The target is 2-amino-4-hydroxy-6-hydroxymethyldihydropteridine pyrophosphokinase from Bacteroidaceae, with this sequence: MKTKHRCIICLGSNTESEHHMNWAEEILSDLFPKMRWGEIVETAPEGTETTTSYLNRAAVVETDMGFEDIKILFKDIERKCGRTPEGKQKGIIPLDIDLLVFDMEVIKPADMEKNYVKQALNTLSEQADYTSFTYPSRV

The starting design is a minibinder of 66 residues: SELEKIIRMAFAIIADFEVEQVPDFPKNSPSYKEIQSAFLNGEISKEEFYRLVEEEIEKFKEEQKQ

A model of the two together, with the target as the first chain:
Amino acid sequence: MKTKHRCIICLGSNTESEHHMNWAEEILSDLFPKMRWGEIVETAPEGTETTTSYLNRAAVVETDMGFEDIKILFKDIERKCGRTPEGKQKGIIPLDIDLLVFDMEVIKPADMEKNYVKQALNTLSEQADYTSFTYPSRV
Amino acid sequence: SELEKIIRMAFAIIADFEVEQVPDFPKNSPSYKEIQSAFLNGEISKEEFYRLVEEEIEKFKEEQKQ
């Protein structure tokens, strides 16, 4: 009998980013049937002389996979999407999948303070349909 | 903390997905809403929250056998 884990993840891409984000959504949703996605957010670069389309998206996942197996899986998916050490050195990120929270443990506390992570996480909260509750909290 | 509230919200979303897989489950019932509120307000742990959600599902399924 496997223990169930709940995780918060954040995806990022700066190369064919809409295509890669859609591809990743399809792959991950097939692998994790208990998964809920936030909205894609676009980060505007400061300075604006060159514009890089950088997209992020948060999700919440329930799985019986352990922490290390999840990290291995995410690295494999990143590699299949075209991540290479050479591309990373040049700032080319076809897909990053970051594990932010595992169970109640914050894995990347510095990342949780970044504006683009907060924006992505807030789309999860905004999509939670608390306005559809027929009985607003009387408590 | 603001971070903890966001984490609890995200985990409540997963529980909503689970109950939506149960046909006719009364997700708007006072008993289910009370469980959600307790978790979102930090009154119960993640483990207790999911245990109570499973109990509500099992109770509903037993009532359907009547």

The site centres on a hydrophobic patch of target strand residues, Ile8, Val60 and Val101. Around it lie the target's charged Arg6, Arg36 and Glu62, a loop carrying Met104 and Val106, and a helix carrying Leu124 and Ala128. The binder lays its first helix across this surface, with additional contacts from its second and third. All structures and outcomes here are model predictions, and none has been measured. Each design is made from the best one so far, the incumbent, and compared with it.

The first design puts tyrosine in place of binder Phe17, on helix 1, and asparagine in place of Tyr50, on helix 3. Against the incumbent, it is predicted to bind more weakly. Phe17 lies against target Pro33, Lys34 and Arg36, whereas the tyrosine keeps only Arg36. Asn50 trades ring contact with target Arg6 for a hydrogen bond. Binder Glu18 gains a salt bridge to target Lys34, while binder Glu20 loses its bridge to target Arg36. Reduced packing at either substituted position could be responsible.

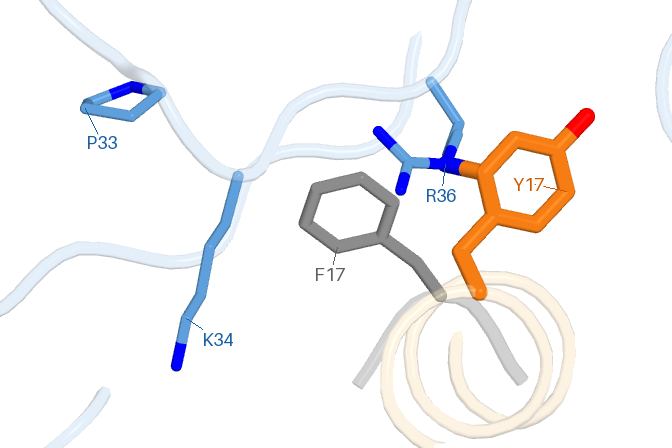
Tyrosine in place of Phe17, with the old side chain gray, the new one orange, and target Pro33, Lys34 and Arg36 blue. Dashes in these pictures mark polar contacts in a single prediction; the text goes by what most predictions agree on, which may be fewer bonds.

For tyrosine in place of binder Ile13, on helix 1, the computed result is weaker binding. Isoleucine sits among target Arg36, Val60, Leu124 and Ala128. Tyrosine meets Leu121, Leu124, Ser125 and Tyr130 in a shifted pose, and binder Ile7 leaves target Ile8, Val101 and Met104. The larger ring may lever the helix off the central patch.

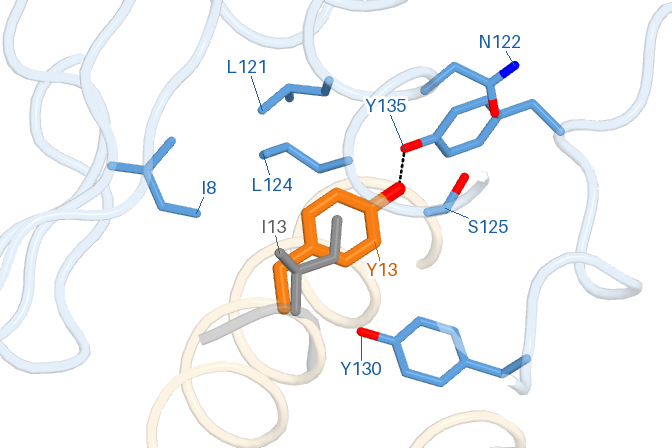
Tyrosine in place of Ile13 near target Leu121, Leu124, Ser125 and Tyr130, with the old binder overlaid on the new pose.

With tyrosine in place of binder Leu3, early in helix 1, the modelled hold on the target is looser than the incumbent's. Tyrosine retains leucine's contacts with target Val106 and Met112 and adds hydrogen bonds to Glu113 and the Pro109 backbone. However, binder Ile7 and Phe11 both lose target Ile8, which suggests that polar gains at the edge do not repay lost packing at the centre.

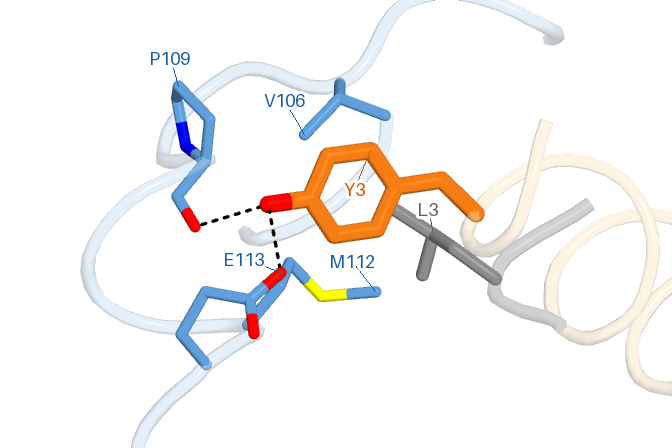
Tyrosine in place of Leu3, with target Val106, Pro109, Met112 and Glu113.

Valine in place of binder Ala10 and aspartate in place of Phe17 give a design predicted to bind far less strongly. In the incumbent, the small Ala10 fits against target Ile8 and Val60, and Phe17 covers Pro33, Lys34 and Arg36. The variant cannot be placed reliably, so its contacts are unknown. Crowding by valine and loss of the ring are both plausible causes.

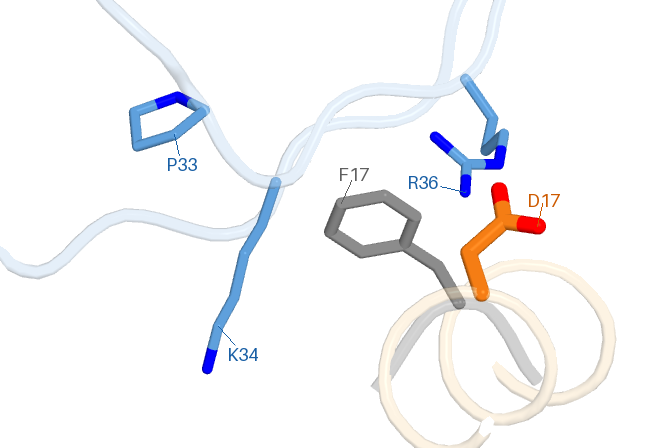
Aspartate in place of Phe17, superimposed on the earlier pose beside target Pro33, Lys34 and Arg36.

By the model's reckoning, arginine in place of binder Gln36 with phenylalanine in place of Tyr50 makes a stronger binder. Gln36, on helix 2, has no lasting target contact, while the longer arginine rests against target Tyr130 and hydrogen bonds to it. Phe50 keeps the ring contact with target Arg6 without the hydroxyl. Binder Ile13 loses target Ala128, and binder Glu20 loses its salt bridge. Neither substitution can be credited alone, and both pass into the new incumbent.

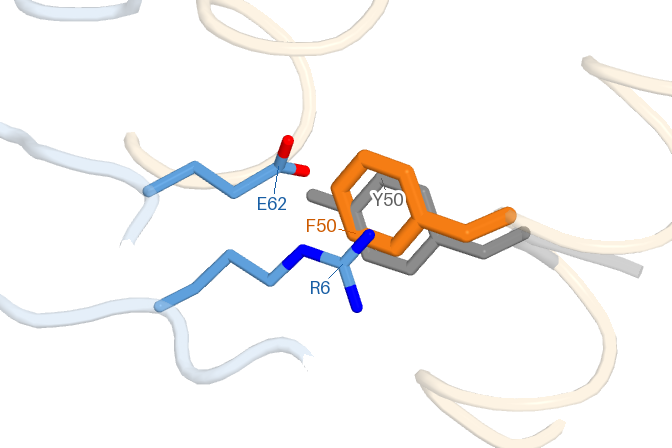
Phenylalanine in place of Tyr50, with target Arg6 and Glu62.

Next come serine in place of binder Phe11 and valine in place of Ile13. Versus the incumbent, predicted binding is much weaker. Phe11, in the middle of helix 1, contacts target Arg6, Cys7, Ile8, Val60, Asp103 and Met104, but serine finds no consistent partner. The binder adopts another pose, in which Val13 meets target Leu124 and Ser125 instead of isoleucine's Arg36, Leu124 and Tyr130. A small polar residue probably cannot replace so much nonpolar surface.

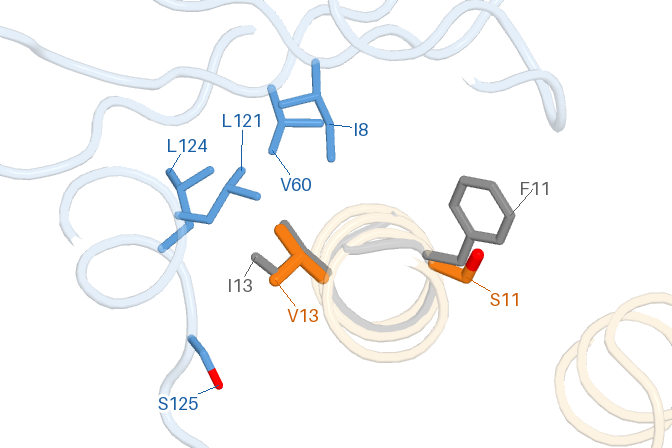
Serine in place of Phe11 and valine in place of Ile13 near target Ile8, Val60, Leu124 and Ser125, with the old binder overlaid on the new pose.

For leucine in place of binder Phe11, again with valine in place of Ile13, computed binding is about unchanged, and the incumbent stays. The pose differs, with Leu11 against only target Met104 and Val13 against Leu124. These sparser contacts do not explain the tie. Since the previous design shares Val13, the comparison does show that the model prefers leucine to serine at position 11.

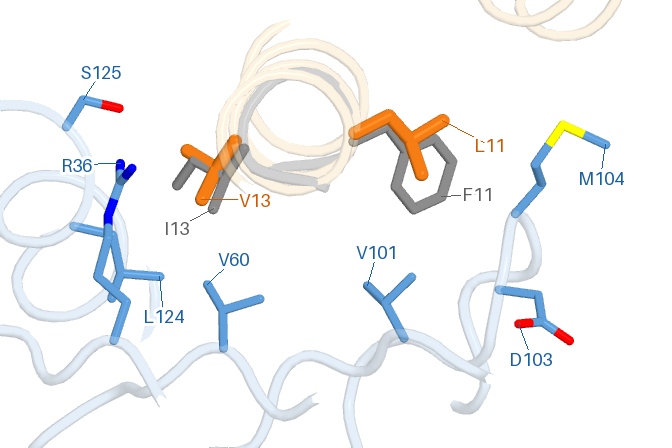
Leucine in place of Phe11 and valine in place of Ile13 near target Met104 and Leu124, with the old binder overlaid on the new pose.

With leucine in place of binder Ile7 and glutamate in place of Ala10, the predicted hold is far looser. The original helix 1 residues share target Ile8, with Ile7 also reaching Val101 and Met104, and Ala10 reaching Val60. No dependable pose emerges for the variant. Burying a carboxylate on this hydrophobic patch would be costly, though the leucine may contribute too.

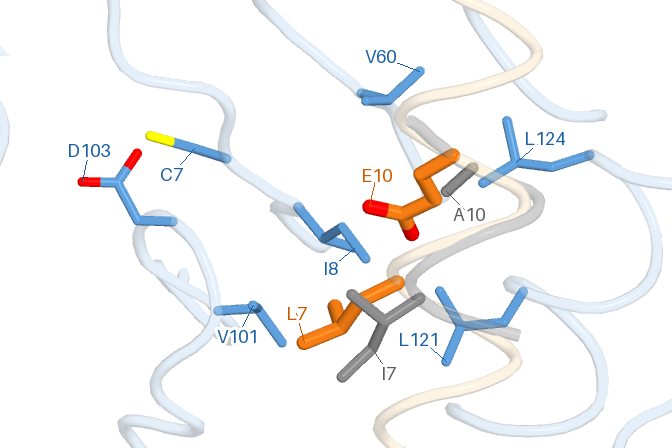
Leucine in place of Ile7 and glutamate in place of Ala10, superimposed on the earlier pose beside target Ile8, Val60 and Val101.

A design with asparagine in place of binder Met9 and tryptophan in place of Ile14, both on helix 1, is expected to bind much less strongly. Met9 spans target Leu124, Ser125, Tyr130 and Phe133, of which asparagine retains only Ser125. Tryptophan keeps isoleucine's contacts with target Val60, Val61 and Glu62 and adds Arg6, Lys34 and Met35, while the start of the binder helix loses target Tyr135 and Pro136. The cost could lie in the missing methionine, the added bulk, or both.

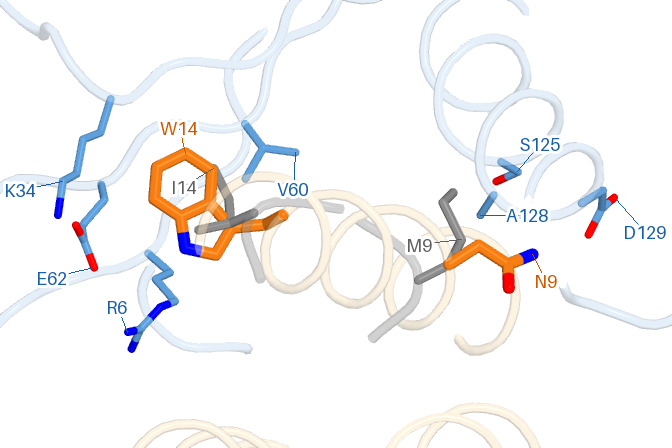
Asparagine in place of Met9 and tryptophan in place of Ile14, with target Arg6, Lys34, Val60, Glu62 and Ser125.

Glutamate in place of binder Phe17 makes a weaker binder, as the model reckons it. The incumbent's ring lies against target Arg36, which glutamate only grazes despite its complementary charge. Binder Ile14 also loses target Val61 and Glu62. This arginine seems to serve position 17 better as a surface for a ring than as a charge partner.

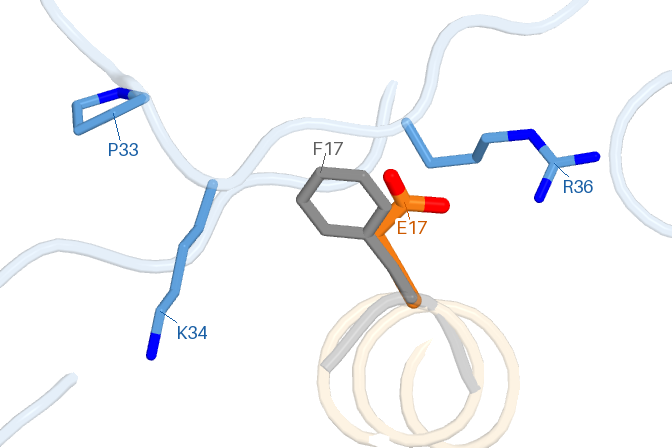
Glutamate in place of Phe17, with target Pro33, Lys34 and Arg36.

Lysine in place of binder Ile14 is predicted to bind far more weakly than the incumbent. The contacts with target Val60, Val61 and Glu62 give way to Arg6 and Asp103 as the binder settles differently. Although Glu62 offers an opposite charge, the original niche appears to suit a nonpolar side chain.

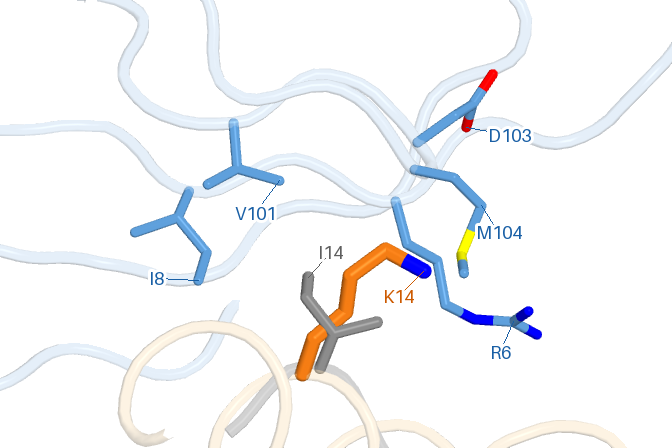
Lysine in place of Ile14 near target Arg6 and Asp103, with the old binder overlaid on the new pose.

For valine in place of binder Phe17, the computation gives much weaker binding. The ring that covers target Arg36 is gone, and the variant's position is too uncertain to assign contacts. Hydrophobicity alone seems insufficient here, perhaps because valine is short and its beta branching is unfavorable in a helix.

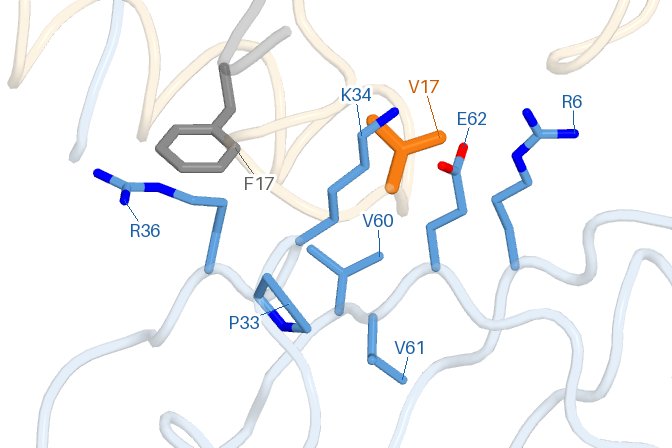
Valine in place of Phe17, superimposed on the earlier pose beside target Pro33, Lys34 and Arg36.

With tryptophan in place of binder Phe11, the modelled grip is looser than the incumbent's. The side chain keeps target Asp103 and Met104 but exchanges Arg6, Cys7, Ile8 and Val60 for Val101, Glu105 and Val106. The binder slides, and its Leu3 loses target Val106 and Met112. The indole may be too large for the space phenylalanine occupies.

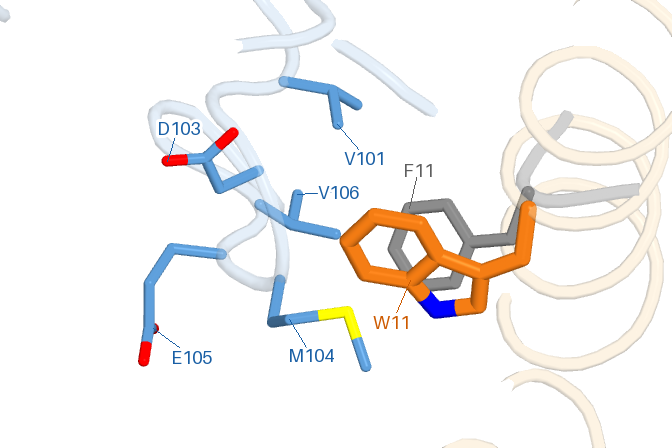
Tryptophan in place of Phe11 near target Val101, Asp103, Met104, Glu105 and Val106, with the old binder overlaid on the new pose.

Glutamate in place of binder Ile13 and tyrosine in place of Phe50 yield a design predicted to bind far less strongly. In a changed pose, Glu13 keeps target Leu124 and hydrogen bonds to the Ser125 backbone, but loses target Arg36 and Tyr130. Position 50 moves from target Arg6 to Met104. Tyrosine is compatible with the starting pose, so the charge at 13 is the likelier cause, though it is not tested alone.

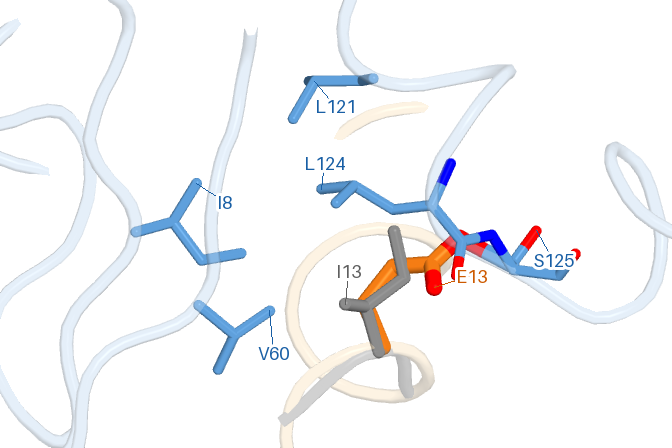
Glutamate in place of Ile13 near target Leu124 and Ser125, with the old binder overlaid on the new pose.

By the model's estimate, leucine in place of binder Ile14 makes a stronger binder, and it is carried forward. Leucine preserves the contacts with target Val60, Val61 and Glu62 and also reaches Arg6, although binder Arg36 no longer rests against target Tyr130. Moving the branch one carbon outward plausibly improves the fit without adding bulk or charge, and leucine also favors a helix.

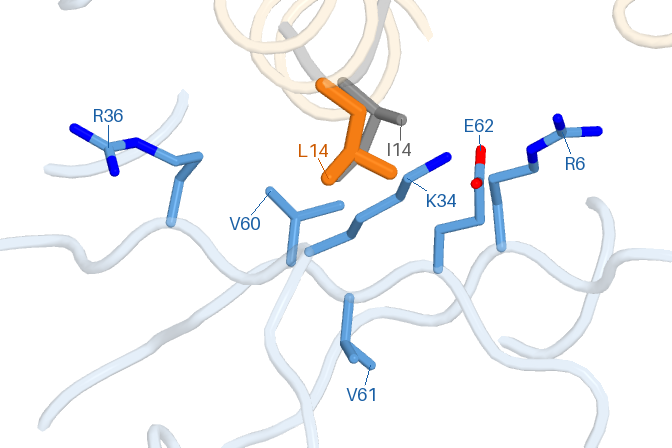
Leucine in place of Ile14, with target Arg6, Val60, Val61 and Glu62.

The next design has tryptophan in place of binder Ile6 and glutamate in place of Phe50. Set against the incumbent, it is predicted to bind more weakly. Ile6, on helix 1, only brushes the target helix, whereas tryptophan engages target Leu121, Leu124, Tyr135 and Pro136. Glu50 stays against target Arg6 and forms a salt bridge with it, but also approaches the negative Glu62. That repulsion, or binder Ala10's loss of target Val60, may outweigh the gains.

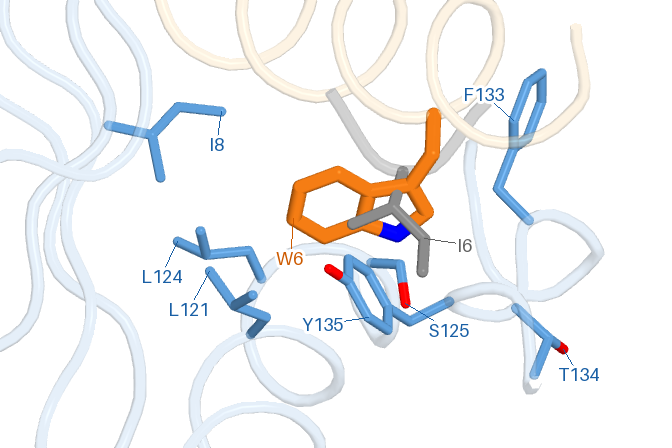
Tryptophan in place of Ile6, with target Leu121, Leu124 and Tyr135.

For glutamate in place of binder Phe11, computed binding is far weaker. The ring's contacts with target Arg6, Cys7, Ile8, Val60 and Met104 dwindle to a glancing touch on Met104. The pose moves, taking binder Ile7 off target Ile8 and Val101. As with serine, a polar group seems poorly suited to this largely nonpolar surface.

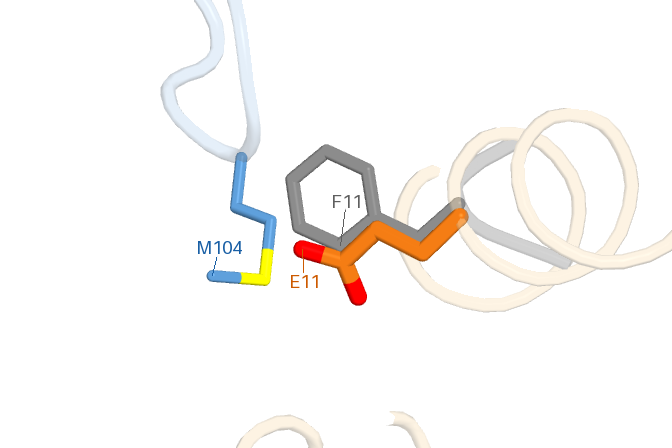
Glutamate in place of Phe11 near target Met104, with the old binder overlaid on the new pose.

With glutamine in place of binder Lys33 and alanine in place of Lys46, the predicted hold is firmer, and both substitutions are kept. On helix 2, Lys33 has no stable partner, and glutamine just skims target Phe133. On helix 3, Lys46 touches target Arg6, Asp103 and Met104, forming a salt bridge with Asp103 but placing its charge near that of Arg6. Alanine retains only Met104. Relief of the repulsion may be worth more than the bridge, although the paired substitutions leave this unproven.

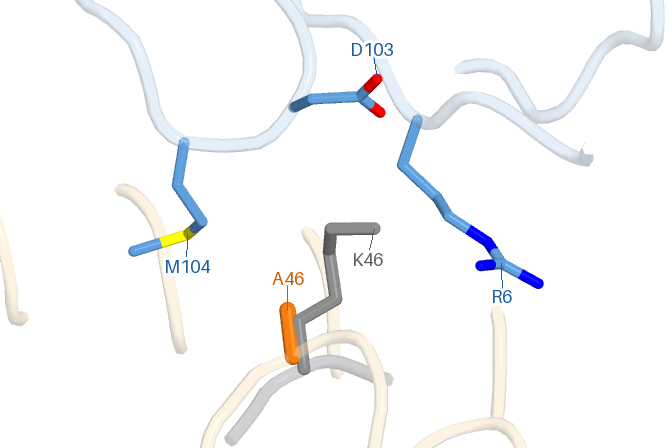
Alanine in place of Lys46, with target Arg6, Asp103 and Met104.

The design with isoleucine in place of binder Phe11 is expected to bind less strongly than the incumbent. Phenylalanine reaches target Arg6, Ile8, Val60 and Met104, while isoleucine, in a different pose, scarcely meets Met104. It remains hydrophobic but probably lacks the reach and shape to hold the same position.

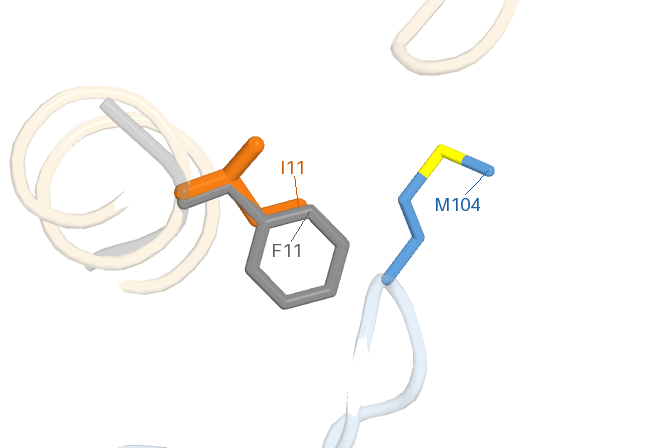
Isoleucine in place of Phe11 near target Met104, with the old binder overlaid on the new pose.

The best design overall carries Leu14, Gln33, Arg36, Ala46 and Phe50. It is predicted to bind far better than the start, and its interface is modelled with confidence. Its sequence is: SELEKIIRMAFAILADFEVEQVPDFPKNSPSYQEIRSAFLNGEISAEEFFRLVEEEIEKFKEEQKQ

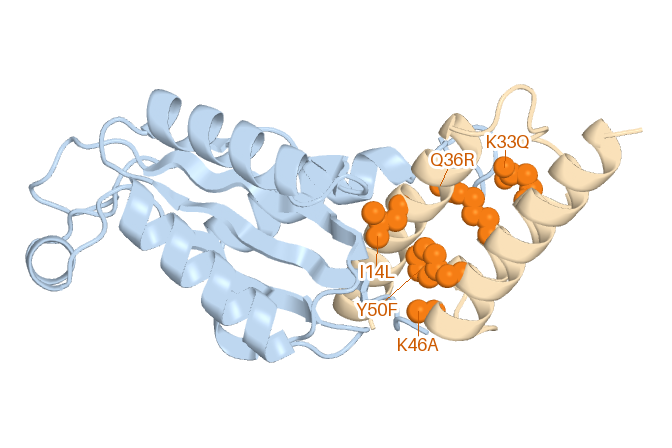
The whole final complex, with the target pale blue, the binder pale orange, and side chains that differ from the start as orange spheres.

The predictions favor a closely fitted nonpolar face on binder helix 1. Ile7, Ala10 and Phe11 cover the patch formed by target Ile8, Val60, Val101 and Met104. At 11, phenylalanine does better than tryptophan or isoleucine and much better than polar residues, while leucine ties in another pose alongside Val13. Position 14 prefers leucine against target Arg6 and Val60 through Glu62. Isoleucine suits position 13 beside target Leu124, and phenylalanine suits 17 over target Arg36. Keeping binder Ile7, Met9 and a small Ala10 is reasonable, though the evidence comes only from paired substitutions.

Around that face, the predictions favor leucine over tyrosine at binder position 3. They also favor arginine at 36 together with phenylalanine at 50, and glutamine at 33 together with alanine at 46, which leaves neutral residues at 46 and 50 near target Arg6. They disfavor charges at binder positions 10, 11, 13, 14 and 17, and larger rings at 11, 13 and possibly 14, with the charges at 10 and 13 tested only in pairs. New hydrogen bonds or salt bridges at the rim bring no predicted gain when they come with lost packing on target Ile8 or Val60.